# Redesigning an antibody Fv against the molybdopterin synthase sulfur carrier subunit

Target, molybdopterin synthase sulfur carrier subunit (possibly one domain of it): MTTVRYFAAAEEAAGVASETRSETTLDALRDALVADHAGLGAILPRCAVLVDGARHDDDLPLTGSETIDILPPFAGG

Starting antibody Fv, heavy and light chains, each numbered sequentially from its own first residue: VH: EVQLVESGGGLVQPGGSLRLSCATSGYKSDEYAVHWVRQAPGKGLEWVASILSPVDYTNYNQRFKGRFTISLDKSKRTAYLQMNSLRAEDTAVYYCASQDDWVLAYWGQGTLVTVSS VL: DIQMTQSPSSLSASVGDRVTITCRASQSVYHGGYNDLHWYQQKPGKAPKVLISYASGLQSGVPSRFSGSGSGTDFTLTISSLQPEDFATYYCQHLHDFISTFGQGTKVEIK

Modelled complex:
């Protein structure tokens, strides 16, 4: 089970701080997150998506042991 | 207002090491990013590295080939740049900067590192 | 990796002149509905300061004589009527997530 963690505006949009997912590719995961969380569709394109600490803009296979971090643009001060 | 203050610059011999500090304040939350950007005398800006809070993920300009390490003490909101195996070409003013949105909106005053025999 | 190429490297102009600086990215900087291309001004002895975000967004407190345009790979910073205080070096910058590249800079000198 892949763990997804949401930060700041992404957490507010998702309504939860984290969840587990079973999608087997990153693109399938992105699509499912938008489908399941109505507020994420507007912000996810501007979020950084990190897989075990590495930035990914493209697709990749998921084994179910990864941590996915959804980091929106930072608010500053 | 977000403020950044660099320190730790100075004169160091080739092959030596130096650690720079970037003390930050004024963030609205514990979610922020700190970047190091350097500028050799008379030259342009060169991005070095970044680190994220709270997740502590790091990113590096590949040009430095692991000689530099960025780190963060979250309790002090202070980022560090550890520079090893220093060369004359690393002589520069080193700035830290921080993001508002995806823009480097906040900059420190810079700290000078001189690598010379 | 995206490389940013500015042109010209330097220029001299008179007060009141229109100045145009270009920036070309080695690949598109259009991500998620935005051009992740920003313009900075740096005066001697000072840290850089953001002028324009997302190709065309004028930052608060920046005079309206500054403007930005472009999309994808080709971008322009324009100063419509150069003032003495605009003597500076200007940088374009790509920042995508937490990774960044700067152009080599354009030095603007006032005649």

Every structure and every verdict below was computed; nobody measured binding, so "better" and "worse" describe predictions.

Trial 1. Four replacements were made in the starting design, the first current lead: in the heavy chain, Y to N at position 27, Y to T at position 32 and Y to Q at position 57; in the light chain, D to N at position 97. The modelled interface deteriorated, and the starting design stayed in the lead. Heavy Y57, in CDR-H2, had packed against target L50, G53 and D69 and hydrogen-bonded to D69; Q57 kept only a hydrogen bond to the backbone of G53. Light N97, in CDR-L3, still packed on A48 and R55 and gained a hydrogen bond to D57, where the old aspartate had sat close to a like charge. Heavy positions 27 and 32, in CDR-H1, had only slight contact before and after. The lost aromatic packing at heavy 57 may have outweighed the gain at light 97, but the trial does not separate them.

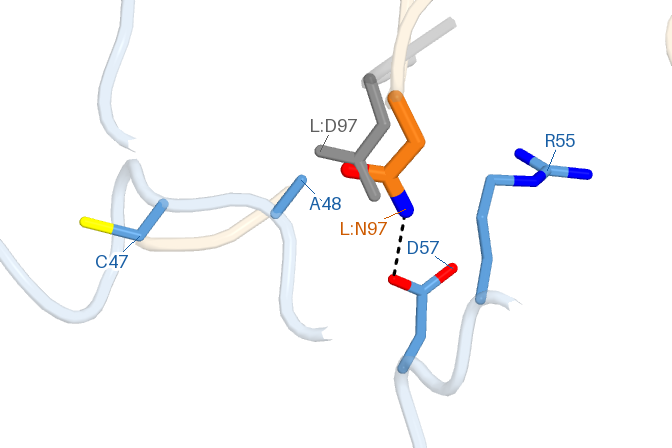
Light chain D to N at position 97, with the old side chain in gray, the new one in orange and target residues C47, A48, R55 and D57 in blue. Dashes in these pictures mark polar contacts in a single prediction; the discussion ignores those that don't recur across predictions.

Trial 2. The replacements were Y to D at position 32 and S to G at position 53 in the heavy chain, with H to D at position 96 and F to W at position 98 in the light chain. This version was predicted to bind far worse, so the current lead was kept. Light H96 had packed on and hydrogen-bonded to target D57, while light F98, its neighbor in CDR-L3, had packed on L71 and F74. The two heavy residues had only grazed F74. The model could not place the new side chains reliably. One plausible contributor is charge: D96 would put an acid where histidine had met the acidic D57.

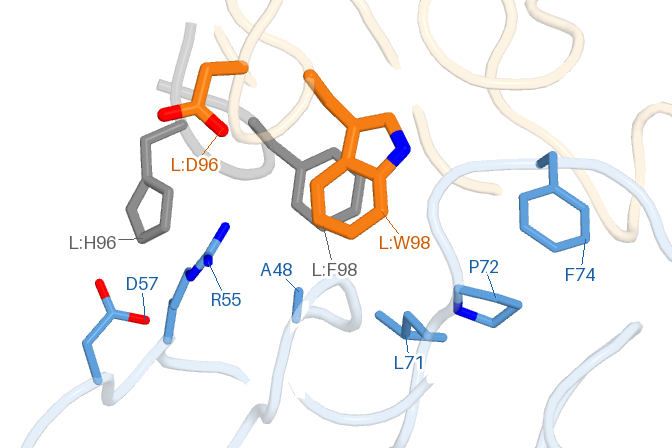
Light chain F to W at position 98 and H to D at position 96, near target residues A48, R55, D57, L71, P72 and F74.

Trial 3. Here the pair was D to E at position 100 in the heavy chain and F to Y at position 98 in the light chain. The modelled interface deteriorated, and the lead did not change. Heavy D100, in CDR-H3, had only light contact with target F74, A75 and G76, whereas light F98 packed on L71 and F74. No trustworthy placement came back for either new residue. The hydroxyl that tyrosine adds may suit this greasy spot less well than plain phenylalanine, though the longer acid at heavy 100 could equally be to blame.

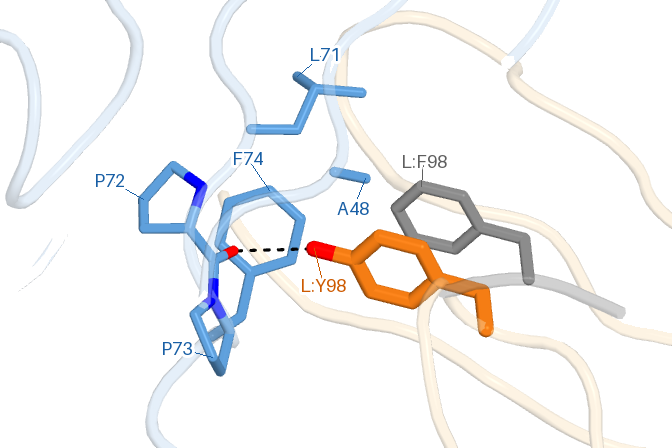
Light chain F to Y at position 98, near target residues A48, L71, P72, P73 and F74.

Trial 4. All four replacements fell in the heavy chain: E to M at position 31, L to Y at position 52, Y to A at position 57 and D to N at position 101. The result was predicted to bind far worse than the current lead, which stood. E31 had packed on target F7, A8 and F74, with its side chain hydrogen-bonded to the backbone of A8. Y57 had its packing and its hydrogen bond to D69, and D101 formed a salt bridge with R46. L52 made only light contact. Although the new positions were not reliably modelled, asparagine is uncharged and cannot keep a salt bridge, and alanine is too small to replace tyrosine's packing. Either loss could have contributed.

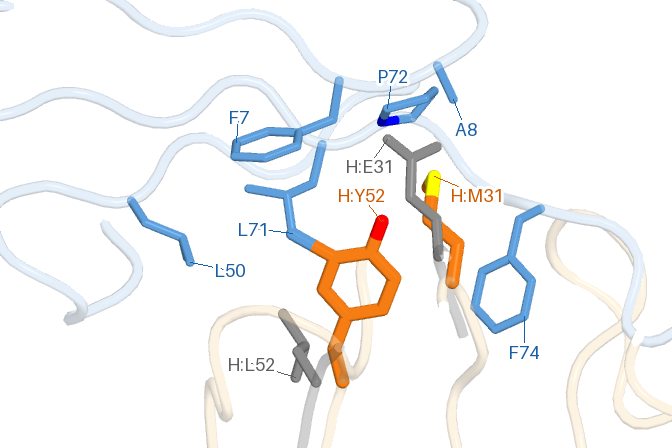
Heavy chain E to M at position 31 and L to Y at position 52, near target residues F7, A8, L50, L71, P72 and F74.

Trial 5. Two replacements were made in each chain: G to L at position 26 and S to L at position 53 in the heavy chain, G to D at position 32 and Y to Q at position 34 in the light chain. The modelled interface deteriorated sharply, leaving the lead where it was. Light Y34, in CDR-L1, had packed on target R46, and light G32 lay lightly against P45 and R46. Heavy G26 and S53 had brushed G77 and F74. The new side chains had no dependable placement. Losing the aromatic ring beside R46 is one possible cause, but four simultaneous changes cannot be told apart.

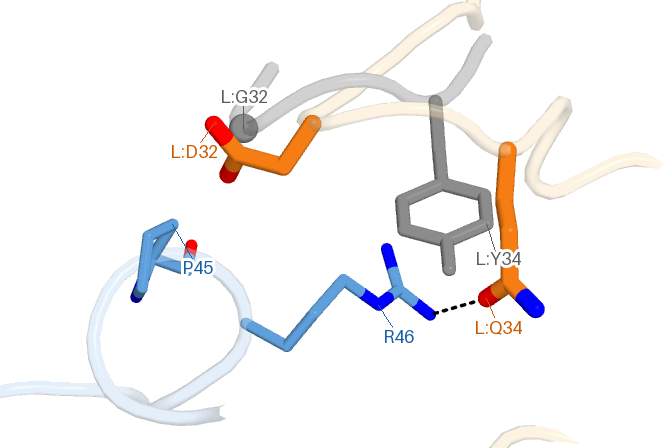
Light chain G to D at position 32 and Y to Q at position 34, near target residues P45 and R46.

Trial 6. A single replacement was tested, Y to F at position 34 in the light chain. The modelled interface was essentially unchanged, and the current lead was retained. F34 packed on target R46 just as Y34 had, while light H96 lost its packing on D57. The likely reading is that the aromatic ring matters more here than the hydroxyl, for which no hydrogen bond to the target had been modelled.

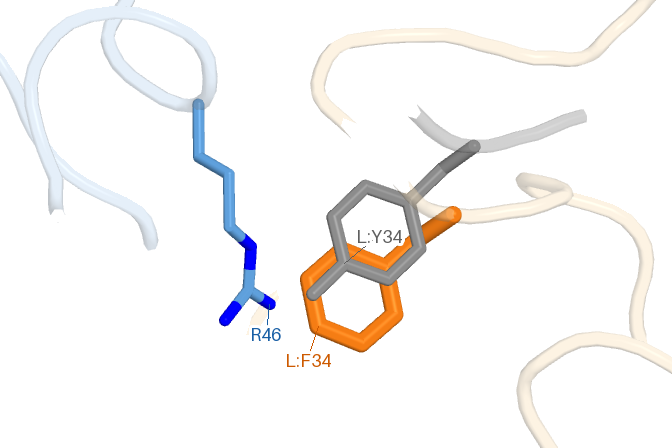
Light chain Y to F at position 34, beside target residue R46.

Trial 7. Two heavy chain tyrosines lost their hydroxyls: Y to F at position 57 and Y to F at position 106. Predicted binding stayed about level, and the lead remained in place. F57 gave up the hydrogen bond to target D69 and packed on L50 and R55 instead. F106, in CDR-H3, kept the slight contact with G76 and G77 that tyrosine had made. Heavy D100 gained a side-chain hydrogen bond to the backbone of G76, while heavy D101 lost its packing on P73. Retaining an aromatic ring at position 57 may have offset the lost hydrogen bond.

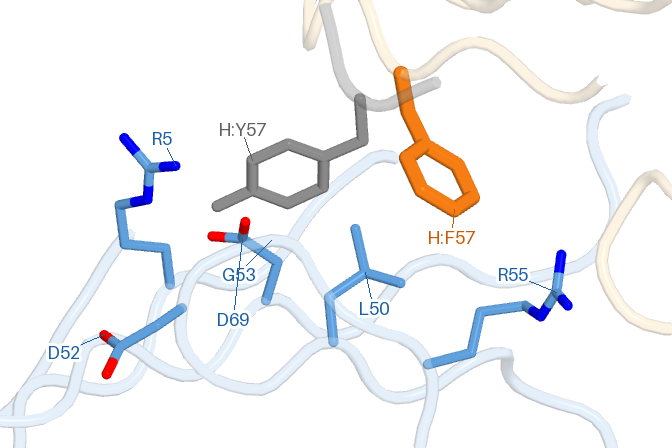
Heavy chain Y to F at position 57, near target residues R5, L50, D52, G53, R55 and D69.

Trial 8. The only replacement was G to N at position 32 in the light chain. The modelled interface improved, and this design became the current lead. Glycine, with no side chain, had barely reached target P45 and R46; N32 packed on D57. Across the interface, heavy E31 moved from F7 toward L71 and P72 and gave up its hydrogen bond to A8, and heavy Q99 began to pack on F74. A small polar side chain probably filled space that glycine left open, beside a target residue it can comfortably neighbor.

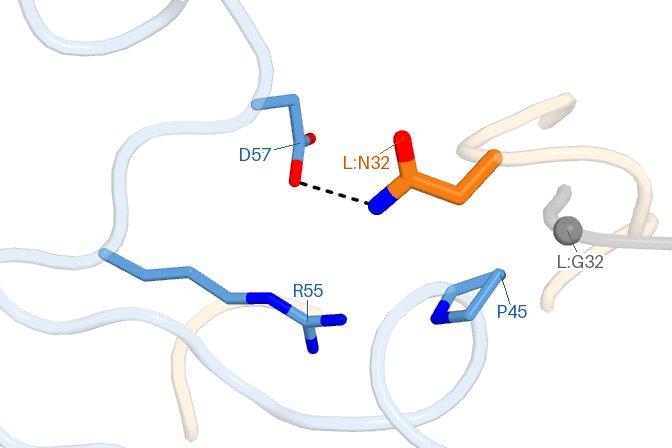
Light chain G to N at position 32, near target residues P45, R55 and D57.

Trial 9. Starting from the N32 design, the replacements were E to N at position 31 in the heavy chain and D to L at position 97 in the light chain. The pair was predicted to bind worse, so the lead held. N31 kept packing on target A8 and F74 but lost L71 and P72. Light D97 had formed a salt bridge with R55; L97 packed on A48 and R55 instead. Losing that charge pairing is a reasonable suspect, though the shorter contact list at heavy 31 is another.

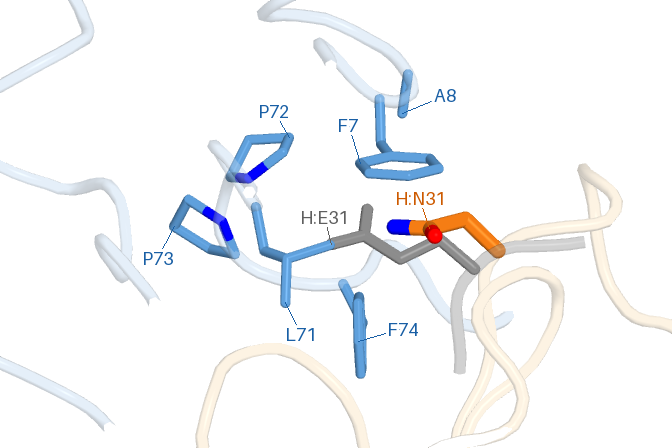
Heavy chain E to N at position 31, near target residues F7, A8, L71, P72, P73 and F74.

Trial 10. One replacement, W to M at position 102 in the heavy chain, was tried alone. The modelled interface deteriorated, and the current lead was kept. W102, in CDR-H3, had packed on target C47, A48, P72, P73 and F74, with its side chain hydrogen-bonded to the backbone of R46; M102 packed only on P73. The whole binder also shifted, bringing heavy E31 close to the like-charged E11. The smaller, nonaromatic side chain probably could not cover the same surface.

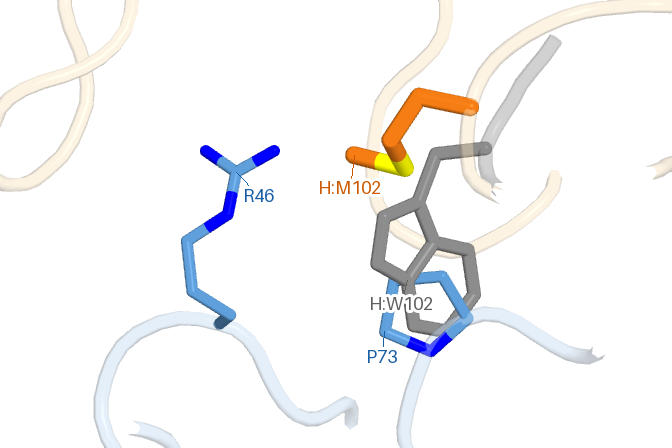
Heavy chain W to M at position 102, near target residues R46 and P73.

Trial 11. The heavy chain received E to K at position 31, Y to F at position 32 and D to F at position 100, and the light chain D to S at position 97. This combination was predicted to bind far worse, and the lead stayed put. In the lead, heavy E31 packed on target A8, L71, P72 and F74, and light D97 paired with R55; heavy Y32 and D100 made only slight contact. None of the new side chains was placed with confidence, so the contacts do not show which change did the damage.

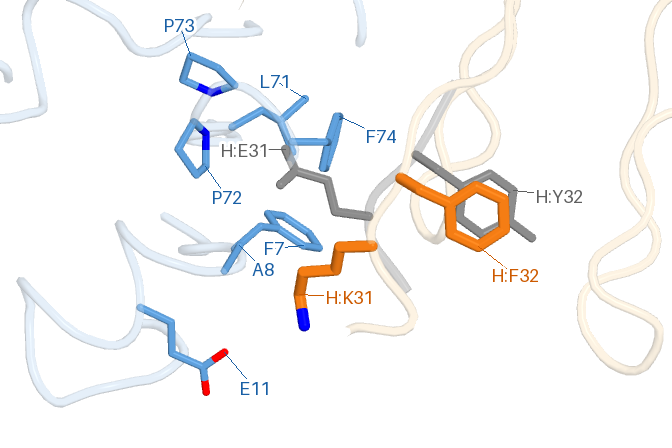
Heavy chain E to K at position 31 and Y to F at position 32, near target residues F7, A8, E11, L71, P72, P73 and F74.

Trial 12. Two heavy chain replacements were combined, E to N at position 31 and W to M at position 102. Predicted binding was about the same as the current lead's, so the lead was not replaced. M102 again packed only on target P73, and the binder shifted. N31 held A8 and F74, while heavy L52 and V55 gained packing on L71. Heavy V2, K28 and A33 lost contacts. M102 alone had been worse, so N31 appears to compensate for it, perhaps because asparagine carries no charge to set against E11 in the shifted pose.

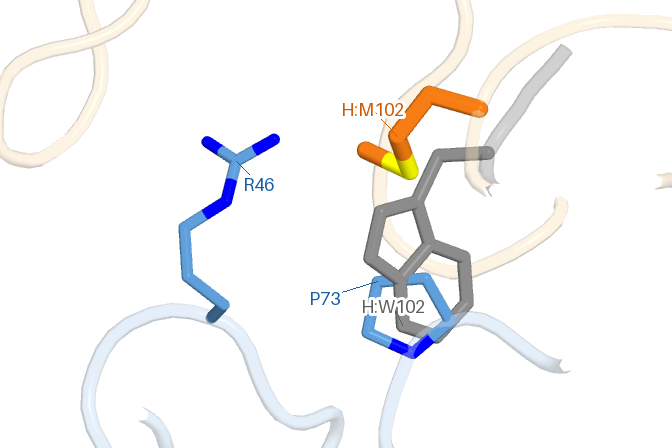
Heavy chain W to M at position 102, alongside E to N at position 31, near target residues R46 and P73.

Trial 13. Four heavy chain replacements were made: G to A at position 26, E to F at position 31, Y to F at position 32 and D to S at position 100. The modelled interface deteriorated, and the lead was unchanged. F31 packed widely, on target F7, A8, L71, P72, F74 and A75, but residues 26, 32 and 100 lost what slight contact they had. The binder shifted, and heavy K28 lost its hydrogen bonds to G76 and G77. Broader hydrophobic packing at one position evidently did not make up for the rest of the set.

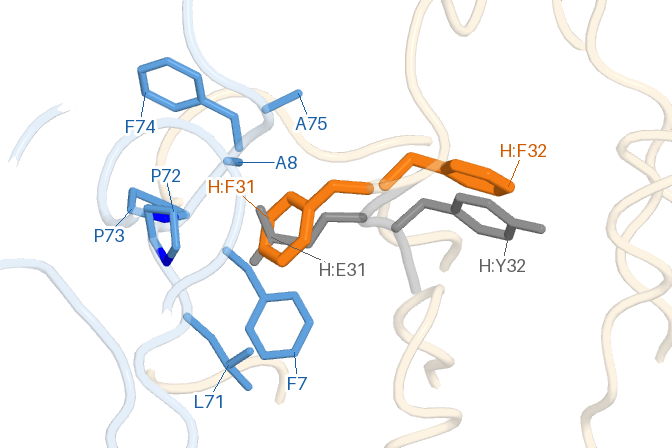
Heavy chain E to F at position 31 and Y to F at position 32, near target residues F7, A8, L71, P72, P73, F74 and A75.

Trial 14. The heavy chain took A to T at position 33, W to M at position 102 and Y to T at position 106, and the light chain took H to K at position 31. The outcome was predicted to be far worse, and the current lead survived. M102 was again left with target P73 alone. T33 lost A33's packing on F74, T106 lost Y106's packing on G76, and light K31 made no lasting contact. Heavy E31 again came close to E11. Several contacts vanished together, which fits the large drop without singling out a cause.

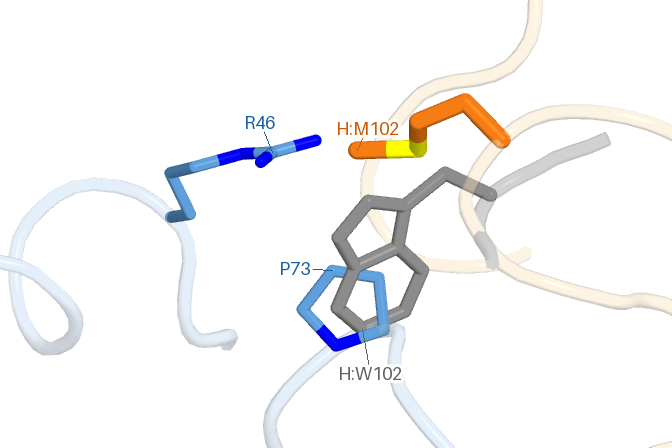
Heavy chain W to M at position 102, near target residues R46 and P73.

Trial 15. The replacements were E to D at position 31 in the heavy chain and H to Y at position 96 in the light chain. The modelled interface deteriorated sharply, so the lead stood. D31 hydrogen-bonded through its side chain to the backbone of target A8 but no longer packed on L71 or P72. Light Y96 kept the hydrogen bond to D57 and packed on both R55 and D57. Elsewhere, heavy Y57 lost its hydrogen bond to D69. These modest changes do not account for so large a decline.

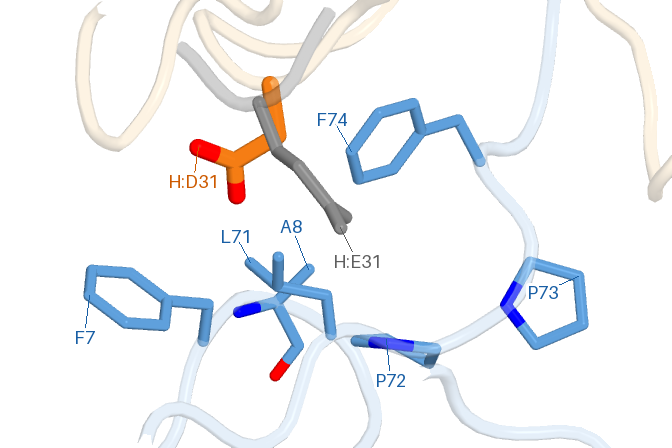
Heavy chain E to D at position 31, near target residues F7, A8, L71, P72, P73 and F74.

Trial 16. Four replacements were combined: E to N at position 31, L to V at position 52 and W to M at position 102 in the heavy chain, and D to L at position 97 in the light chain. The design was predicted to bind better and became the current lead. N31 and M102 made the same contacts as in trial 12, while V52 packed on target F74 and light L97 on C47, A48 and R55. In the shifted pose, heavy V55 and Y57 also packed on L71. Since N31 and M102 together had merely broken even, the advantage seems to depend on adding V52 and L97, perhaps through hydrophobic packing; which of the two matters more is unresolved.

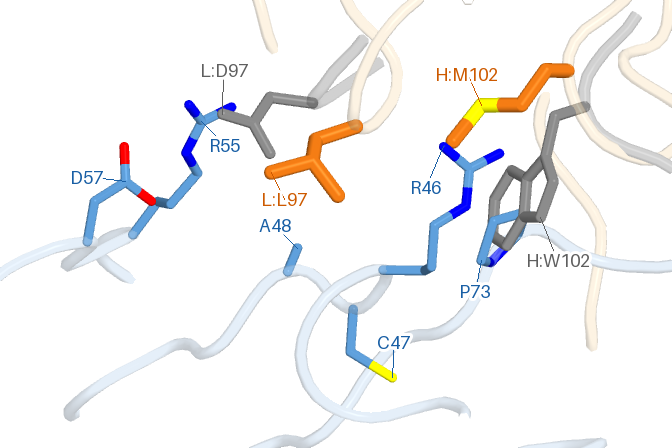
Heavy chain W to M at position 102 and light chain D to L at position 97, near target residues R46, C47, A48, R55, D57 and P73.

Trial 17. The last pair was V to I at position 34 in the heavy chain and H to D at position 31 in the light chain. The modelled interface improved again, and this design took the lead. Light D31 formed a salt bridge with target R46 and a hydrogen bond to it through its own backbone, where H31 had made only slight contact. Light N32 now packed on R46 as well, although light Y54 lost its hydrogen bond there. Heavy I34 touched the target no more than V34 had. The new pairing of opposite charges is the likeliest source of the gain, though the two replacements were not tested apart.

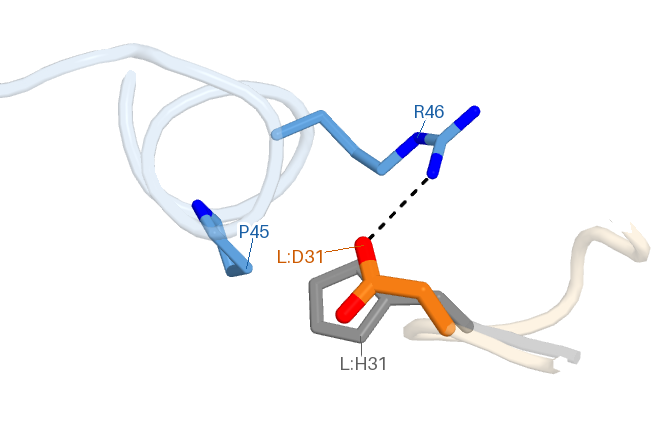
Light chain H to D at position 31, near target residues P45 and R46.

The trial 17 design finished as the overall best, predicted to bind far better than the starting antibody: VH: EVQLVESGGGLVQPGGSLRLSCATSGYKSDNYAIHWVRQAPGKGLEWVASIVSPVDYTNYNQRFKGRFTISLDKSKRTAYLQMNSLRAEDTAVYYCASQDDMVLAYWGQGTLVTVSS VL: DIQMTQSPSSLSASVGDRVTITCRASQSVYDNGYNDLHWYQQKPGKAPKVLISYASGLQSGVPSRFSGSGSGTDFTLTISSLQPEDFATYYCQHLHLFISTFGQGTKVEIK

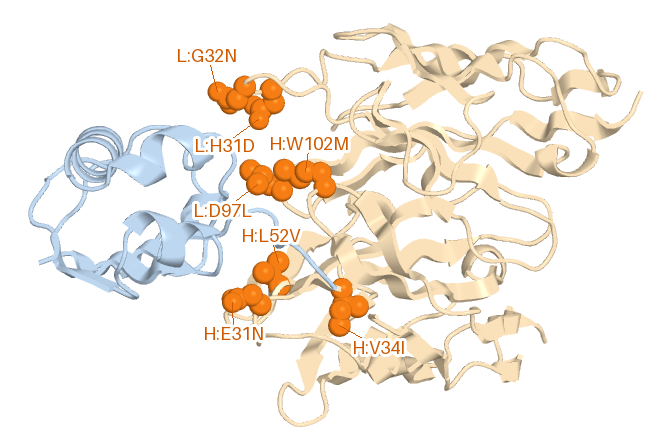
The complete final complex, with the target in pale blue, the binder in pale orange and the side chains that differ from the start as orange spheres.

What this target wants from a binder

On the light chain side, the predictions favor an acid facing target R46. D31 and D36 both form salt bridges with it in the final model, and an aromatic ring at position 34 packs alongside. Position matters, however: D at light 32 appeared in a failing set, whereas N there gave the clearest gain, having been tested alone. At light 98, phenylalanine against L71 is the safest choice, since W and Y appeared only in sets that lost. Light 97 depends on context: leucine lost with N31 alone but belonged to a winning set with N31, V52 and M102.

On the heavy chain side, the predictions favor an aromatic residue at position 57, over L50, R55 and L71; F was tolerated there, while Q and A fell in losing sets. Small hydrophobic residues at 52 and 55 suit L71 and F74. Positions 31 and 102 are best chosen together: M102 was worse alone, level with N31, and part of the winning combination. Aspartates at 100 and 101 are worth keeping, because every change there came in a losing set, though never alone.

The predictions advise against an acid at light 96 near D57, and against giving up the ring at light 34 or heavy 57. These cautions rest on grouped replacements, so they are leads to test singly rather than settled rules.